# Shaping a helical minibinder for an HK97 gp10 family protein

How can a small helical protein cover scattered nonpolar side chains while also satisfying an exposed strand backbone and the charges around it? This is the problem posed by the target, an HK97 gp10 family phage protein from Archaeoglobales.

Target sequence: MIKDVNKIPNLLNSLEKEKEEILKKAGAFLEGAIKETITKGRPEWPPLKPETIKRKGSSKPLIDTGKLGESITHKVEGDVVKVGVFGEEQALIAAVHEFGSPKKNIPQRSFMRVTADEKEKDVQRLVDEEVEKVIKRNTLRW

Starting 80-residue binder: MKELAEKLFSNGMWLYKIQANIFKKYADFLKEIKDEFNEEGKKILQKIIEAFEKIAEKLEKLAEEQEELYKELKKEFKEE

All structures and binding outcomes here are computed, not measured. Each candidate is compared with the reference, the best design so far. Residues belong to the binder unless marked as the target's.

## K2L+F29L+E40Y+F77Y

The predicted effect is negative. L2 loses the salt bridge to target E89, L29 no longer reaches target N138, and Y77 gives up target L92. Y40 merely preserves contact with target V5. Any of the losses could contribute.

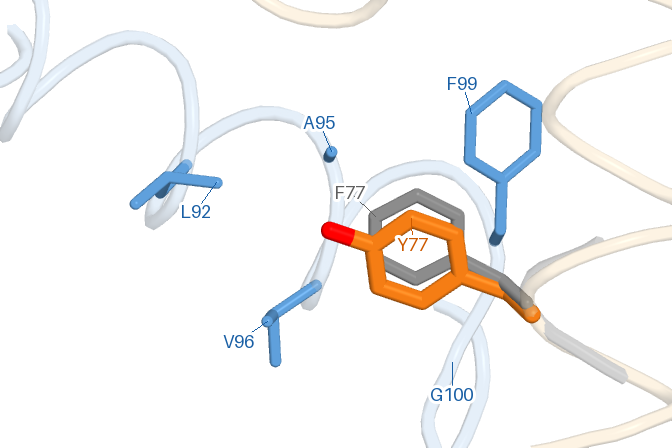
F77Y near target L92, A95, V96 and F99, with the old side chain gray, the new one orange and target residues blue. Dashes in these pictures mark polar contacts in a single prediction; some don't hold up in repeat predictions, and the text doesn't count them.

## W14L+L59F+E79A+E80L

Predicted affinity is higher, and this candidate becomes the reference. In the loop before helix 2, L14 keeps tryptophan's contacts with target L30 and A116 and adds target E120. F59 and A79 make no lasting target contact, and L80 only grazes target K103. N38 gains a backbone hydrogen bond with target K3. Leucine may fit the loop better, but its contribution is not isolated.

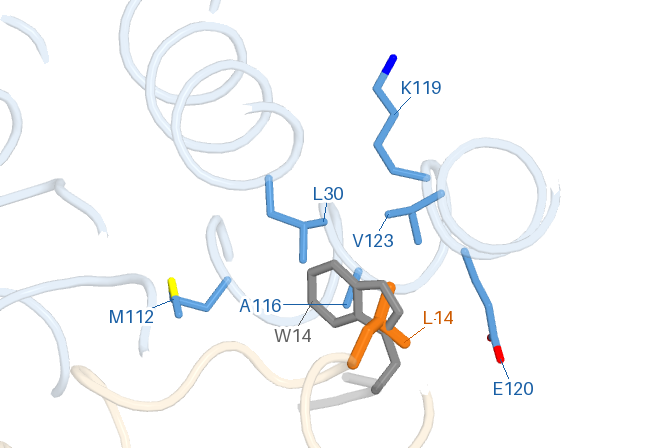
W14L beside target L30, A116 and E120.

## N11G+Q19S

This pair outperforms the reference in silico and is carried forward. At the end of helix 1, G11 trades contact with target K82 for a backbone hydrogen bond with target V83. In helix 2, S19 trades contact with target L23 for a hydrogen bond to the backbone of target D79. Smaller residues plausibly let the binder settle against the strand.

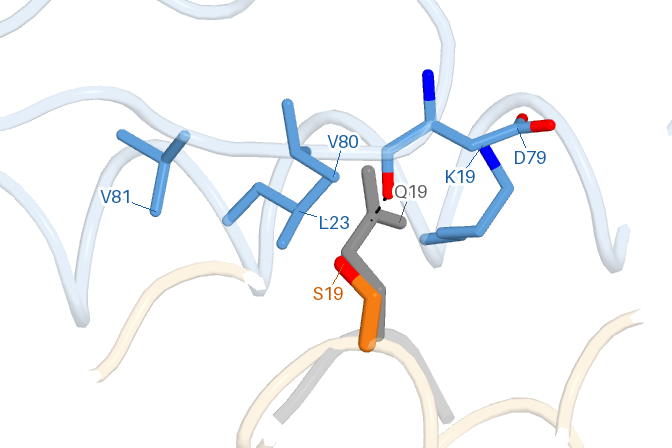
Q19S near target L23, D79 and V80.

## E3D+S10D+F37M+F77Q

These substitutions are expected to reduce affinity. In helix 3, polar Q77 retains target F99 but releases target A95 and V96, probably leaving nonpolar surface uncovered. D10 loses a backbone bond to target V85. D3 moves clear of the like-charged target E88 and M37 finds new neighbors, apparently without compensating.

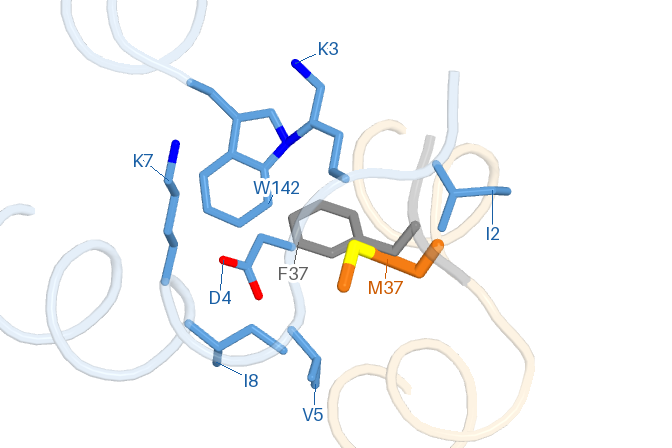
F37M among target K3, V5, I8 and W142.

## S10A+S19F+F23W+F52Y

The candidate underperforms in silico. F19 adds nonpolar contacts and Y52 hydrogen-bonds to target E16, but positions 19 and 23 both lose target D79. A10, G11 and G12 also lose backbone bonds to the target strand, suggesting that the added bulk disturbs this pairing.

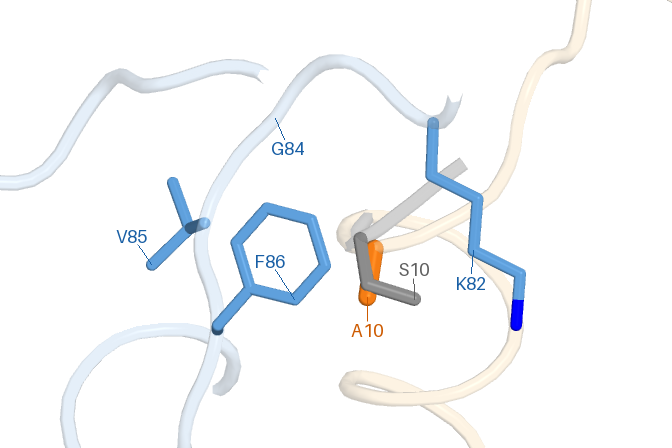
S10A beside target G84, V85 and F86.

## E36P+F59Y

The pair is predicted to be tolerated, with essentially no change, and the reference stays. Proline, lacking both charge and a backbone NH, loses the salt bridge and backbone bond to target K3. The hydroxyl of Y59 adds a hydrogen bond to target D79. The effects may cancel, or both may be small.

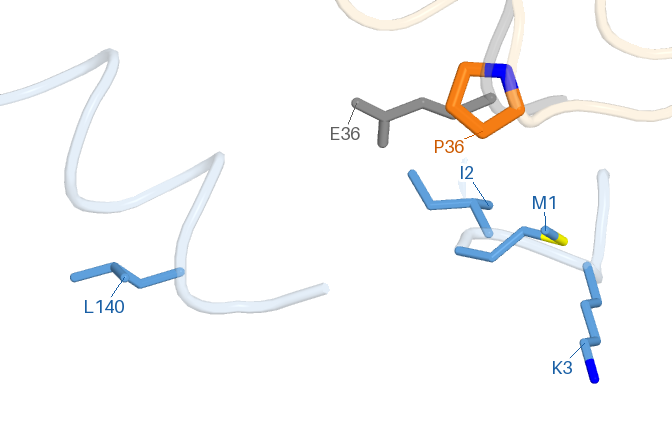
E36P near target M1, I2 and K3.

## F23Y+E67D

Predicted affinity is lower. Y23 adds hydrogen bonds to target E16, K19 and D79, and D67 keeps the salt bridge to target R113, so local contacts do not explain the result. Farther away, E6 loses its hold on target G87.

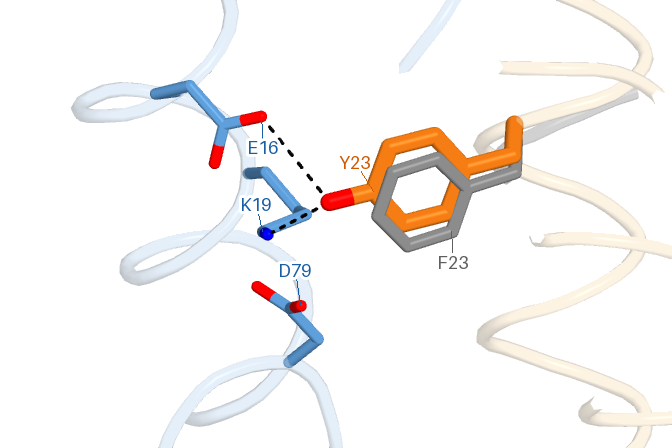
F23Y among target E16, K19 and D79.

## L14H+G41I

This combination is predicted to be damaging. The more polar H14 leaves target L30, A116 and E120 for target V80 and K82, and S10 loses its backbone bonds. I41 gains contact with target I8. The shift suggests that the site vacated by position 14 prefers a hydrophobic occupant.

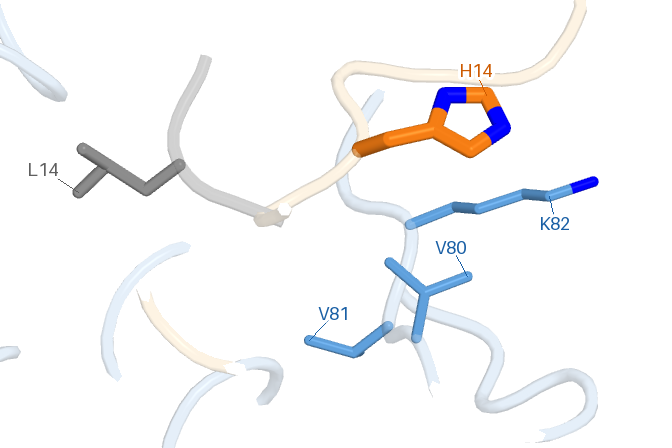
L14H near target V80 and K82, with the old binder laid onto the new pose.

## S19T+I33V+F52Y+E67N

Here the predicted effect is negative. T19 still bonds to target D79, while V33 and Y52 remain peripheral. Neutral N67 replaces the salt bridge to target R113 with a hydrogen bond, and S10 and G12 lose backbone pairing. Either weaker charge attraction or looser pairing could be responsible.

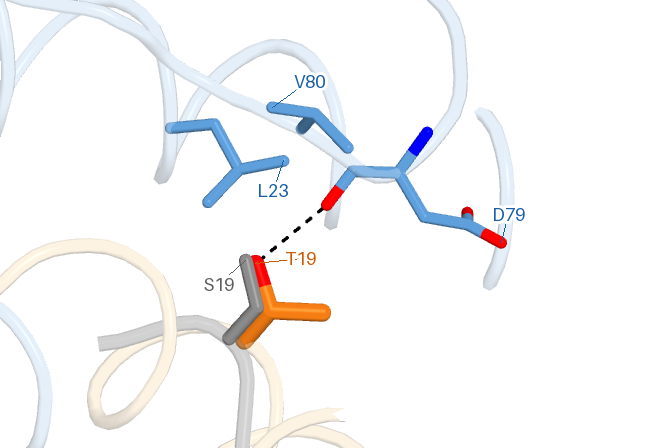
S19T beside target L23, D79 and V80.

## S10R+Y16K+K17R+L73Y

The set is expected to reduce affinity. R10 abandons the strand for a salt bridge with target D117, which also brings it near the positive target R113. R17 loses the salt bridge to target E120, while K16 and Y73 only skim target V80 and F99, respectively. The new ion pair seems a poor exchange.

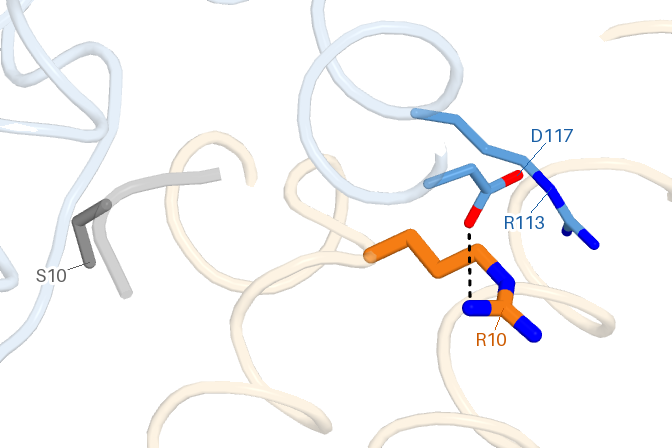
S10R near target R113 and D117, with the old binder laid onto the new pose.

## E36M+E40N+I48L+F77A

In silico, this candidate underperforms. A77 lacks the ring that reached target A95 and V96, M36 cannot form the salt bridge to target K3, and N40 largely withdraws from target V5. L48 still meets target L12. Lost burial and lost charge pairing are both plausible causes.

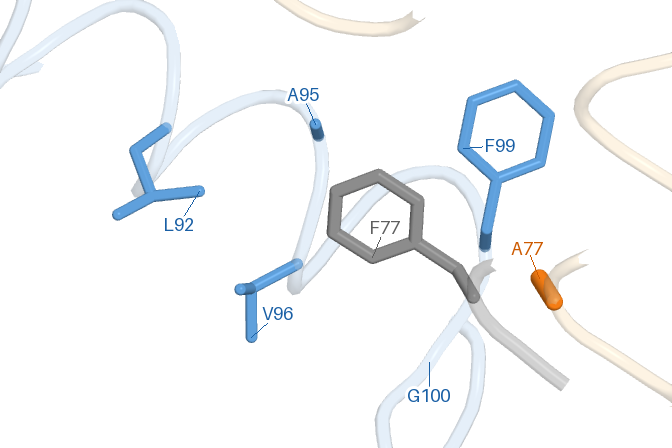
F77A facing target A95, V96 and F99.

## F23L+L30I

Lower affinity is predicted. L23 keeps target K19 but loses target D79, and I30 stays at the margin of the interface. Backbone pairing at S10 and G12 also weakens. Phenylalanine's flat ring may span the neighboring target side chains better than leucine does.

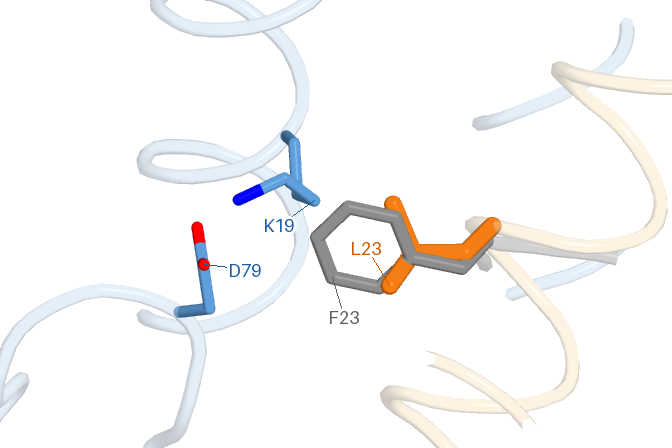
F23L beside target K19 and D79.

## A5Y+E6P+S19D+E67D

Together these are predicted to be damaging. Y5 extends to target L92 and A95, but P6 loses target G87, E88 and A91 and may distort helix 1. D19 exchanges its bond to the backbone of target D79 for a salt bridge with target K19. D67 remains paired with target R113.

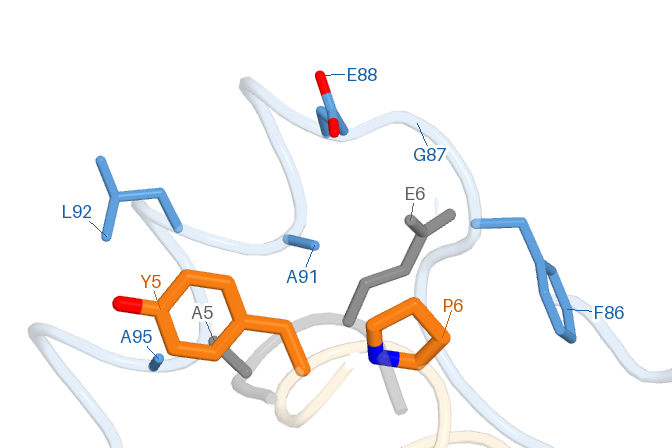
E6P and A5Y near target G87, E88, A91, L92 and A95.

## E6M+F37Y+Y70F+F77L

Predicted affinity falls below that of the reference. M6 cannot reproduce glutamate's hydrogen bond to target G87, and F70 lacks the hydroxyl that bonded to target E98. The smaller L77 loses target V96, whereas Y37 preserves the old contacts. Both polar and nonpolar losses may matter.

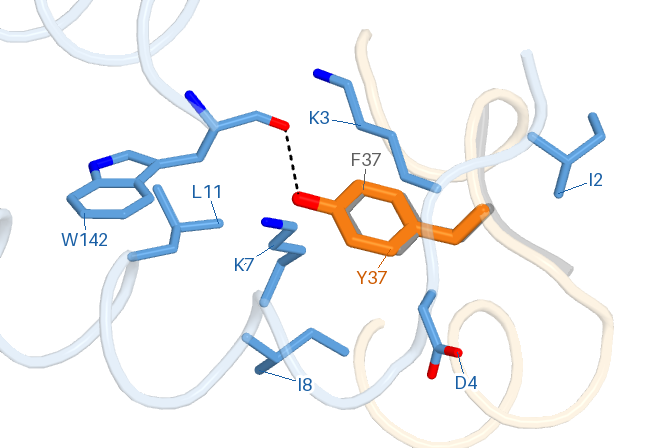
F37Y beside target K3, D4 and I8.

## F23L+Y26M

The predicted effect is strongly negative. In helix 2, Y26 hydrogen-bonds to the backbone of target L15 and K19 while resting against target V131 and V134. M26 still touches the first pair but loses the bonds and the valines. L23 again loses target D79. Because F23L+L30I costs less, Y26M probably accounts for the extra damage, although it is not tested alone.

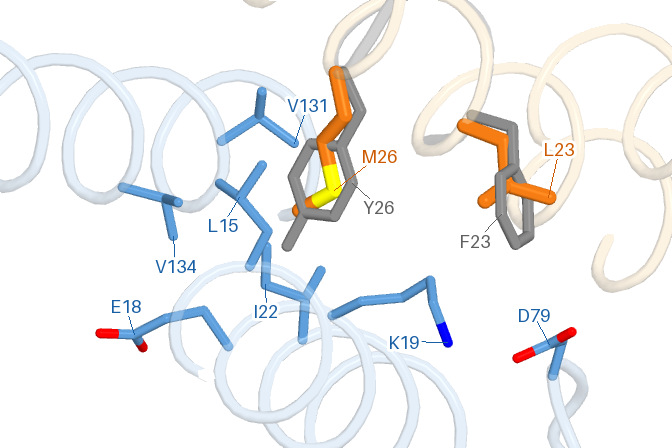
Y26M and F23L among target L15, K19, D79, V131 and V134.

## E6Y+F9Y+F23I+L80N

The candidate is expected to reduce affinity. Y9 leaves the largely nonpolar pocket around target A94, A95, F99 and M112 and lies against target F86, perhaps because its hydroxyl is costly to bury. Y6 loses the bond to target G87, I23 scarcely reaches target K19, and N80 stays peripheral.

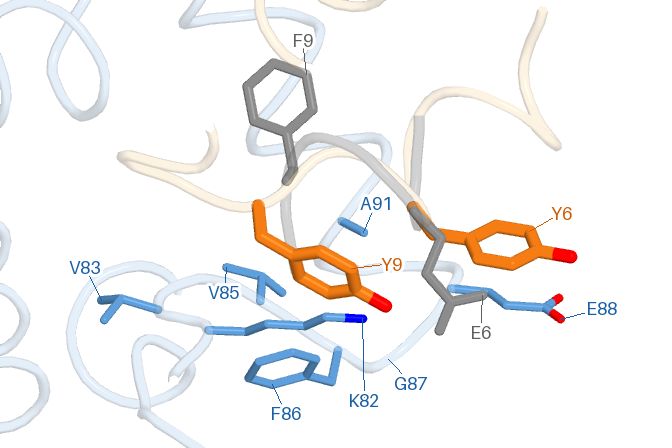
F9Y and E6Y near target V85, F86, G87 and E88.

## W14L+L59F+E79A+E80L+N11G+Q19S

The best design overall carries these substitutions from the second and third candidates. Its predicted affinity is higher than the starting binder's, and its interface is modelled with confidence.

Final sequence: MKELAEKLFSGGMLLYKISANIFKKYADFLKEIKDEFNEEGKKILQKIIEAFEKIAEKFEKLAEEQEELYKELKKEFKAL

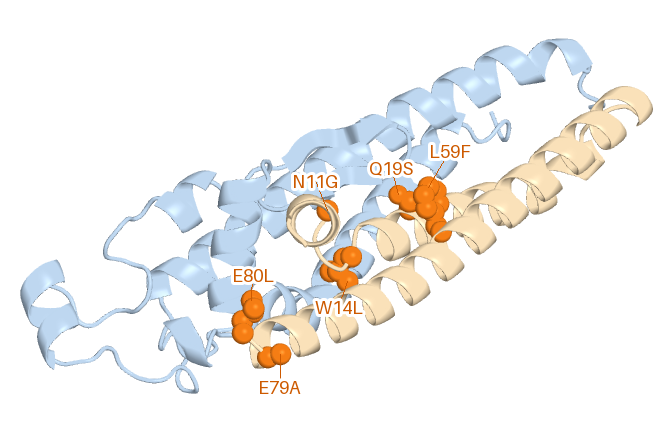
The final complex, with the target pale blue, the binder pale orange and side chains that differ from the start as orange spheres.

## What the target asks of a binder

Because substitutions come in groups, preferences at single positions are inferences. The predictions favor backbone pairing of residues 9 to 12 with target V83 and V85, with glycine at 11 and a small serine at 19 beside target D79. They favor hydrophobic side chains at F9 in its pocket, L14 against target L30 and A116, F23 across target K19 and D79, and F77 over target A95, V96 and F99.

Tyrosine appears to suit position 70 and especially 26, where both ring and hydroxyl find partners. Glutamate suits position 6, by the backbone of target G87, and position 67, opposite target R113. The predictions disfavor shrinking the aromatic anchors, adding hydroxyls to F9, F23 or F77, and gaining side-chain contacts at the expense of backbone pairing with the strand.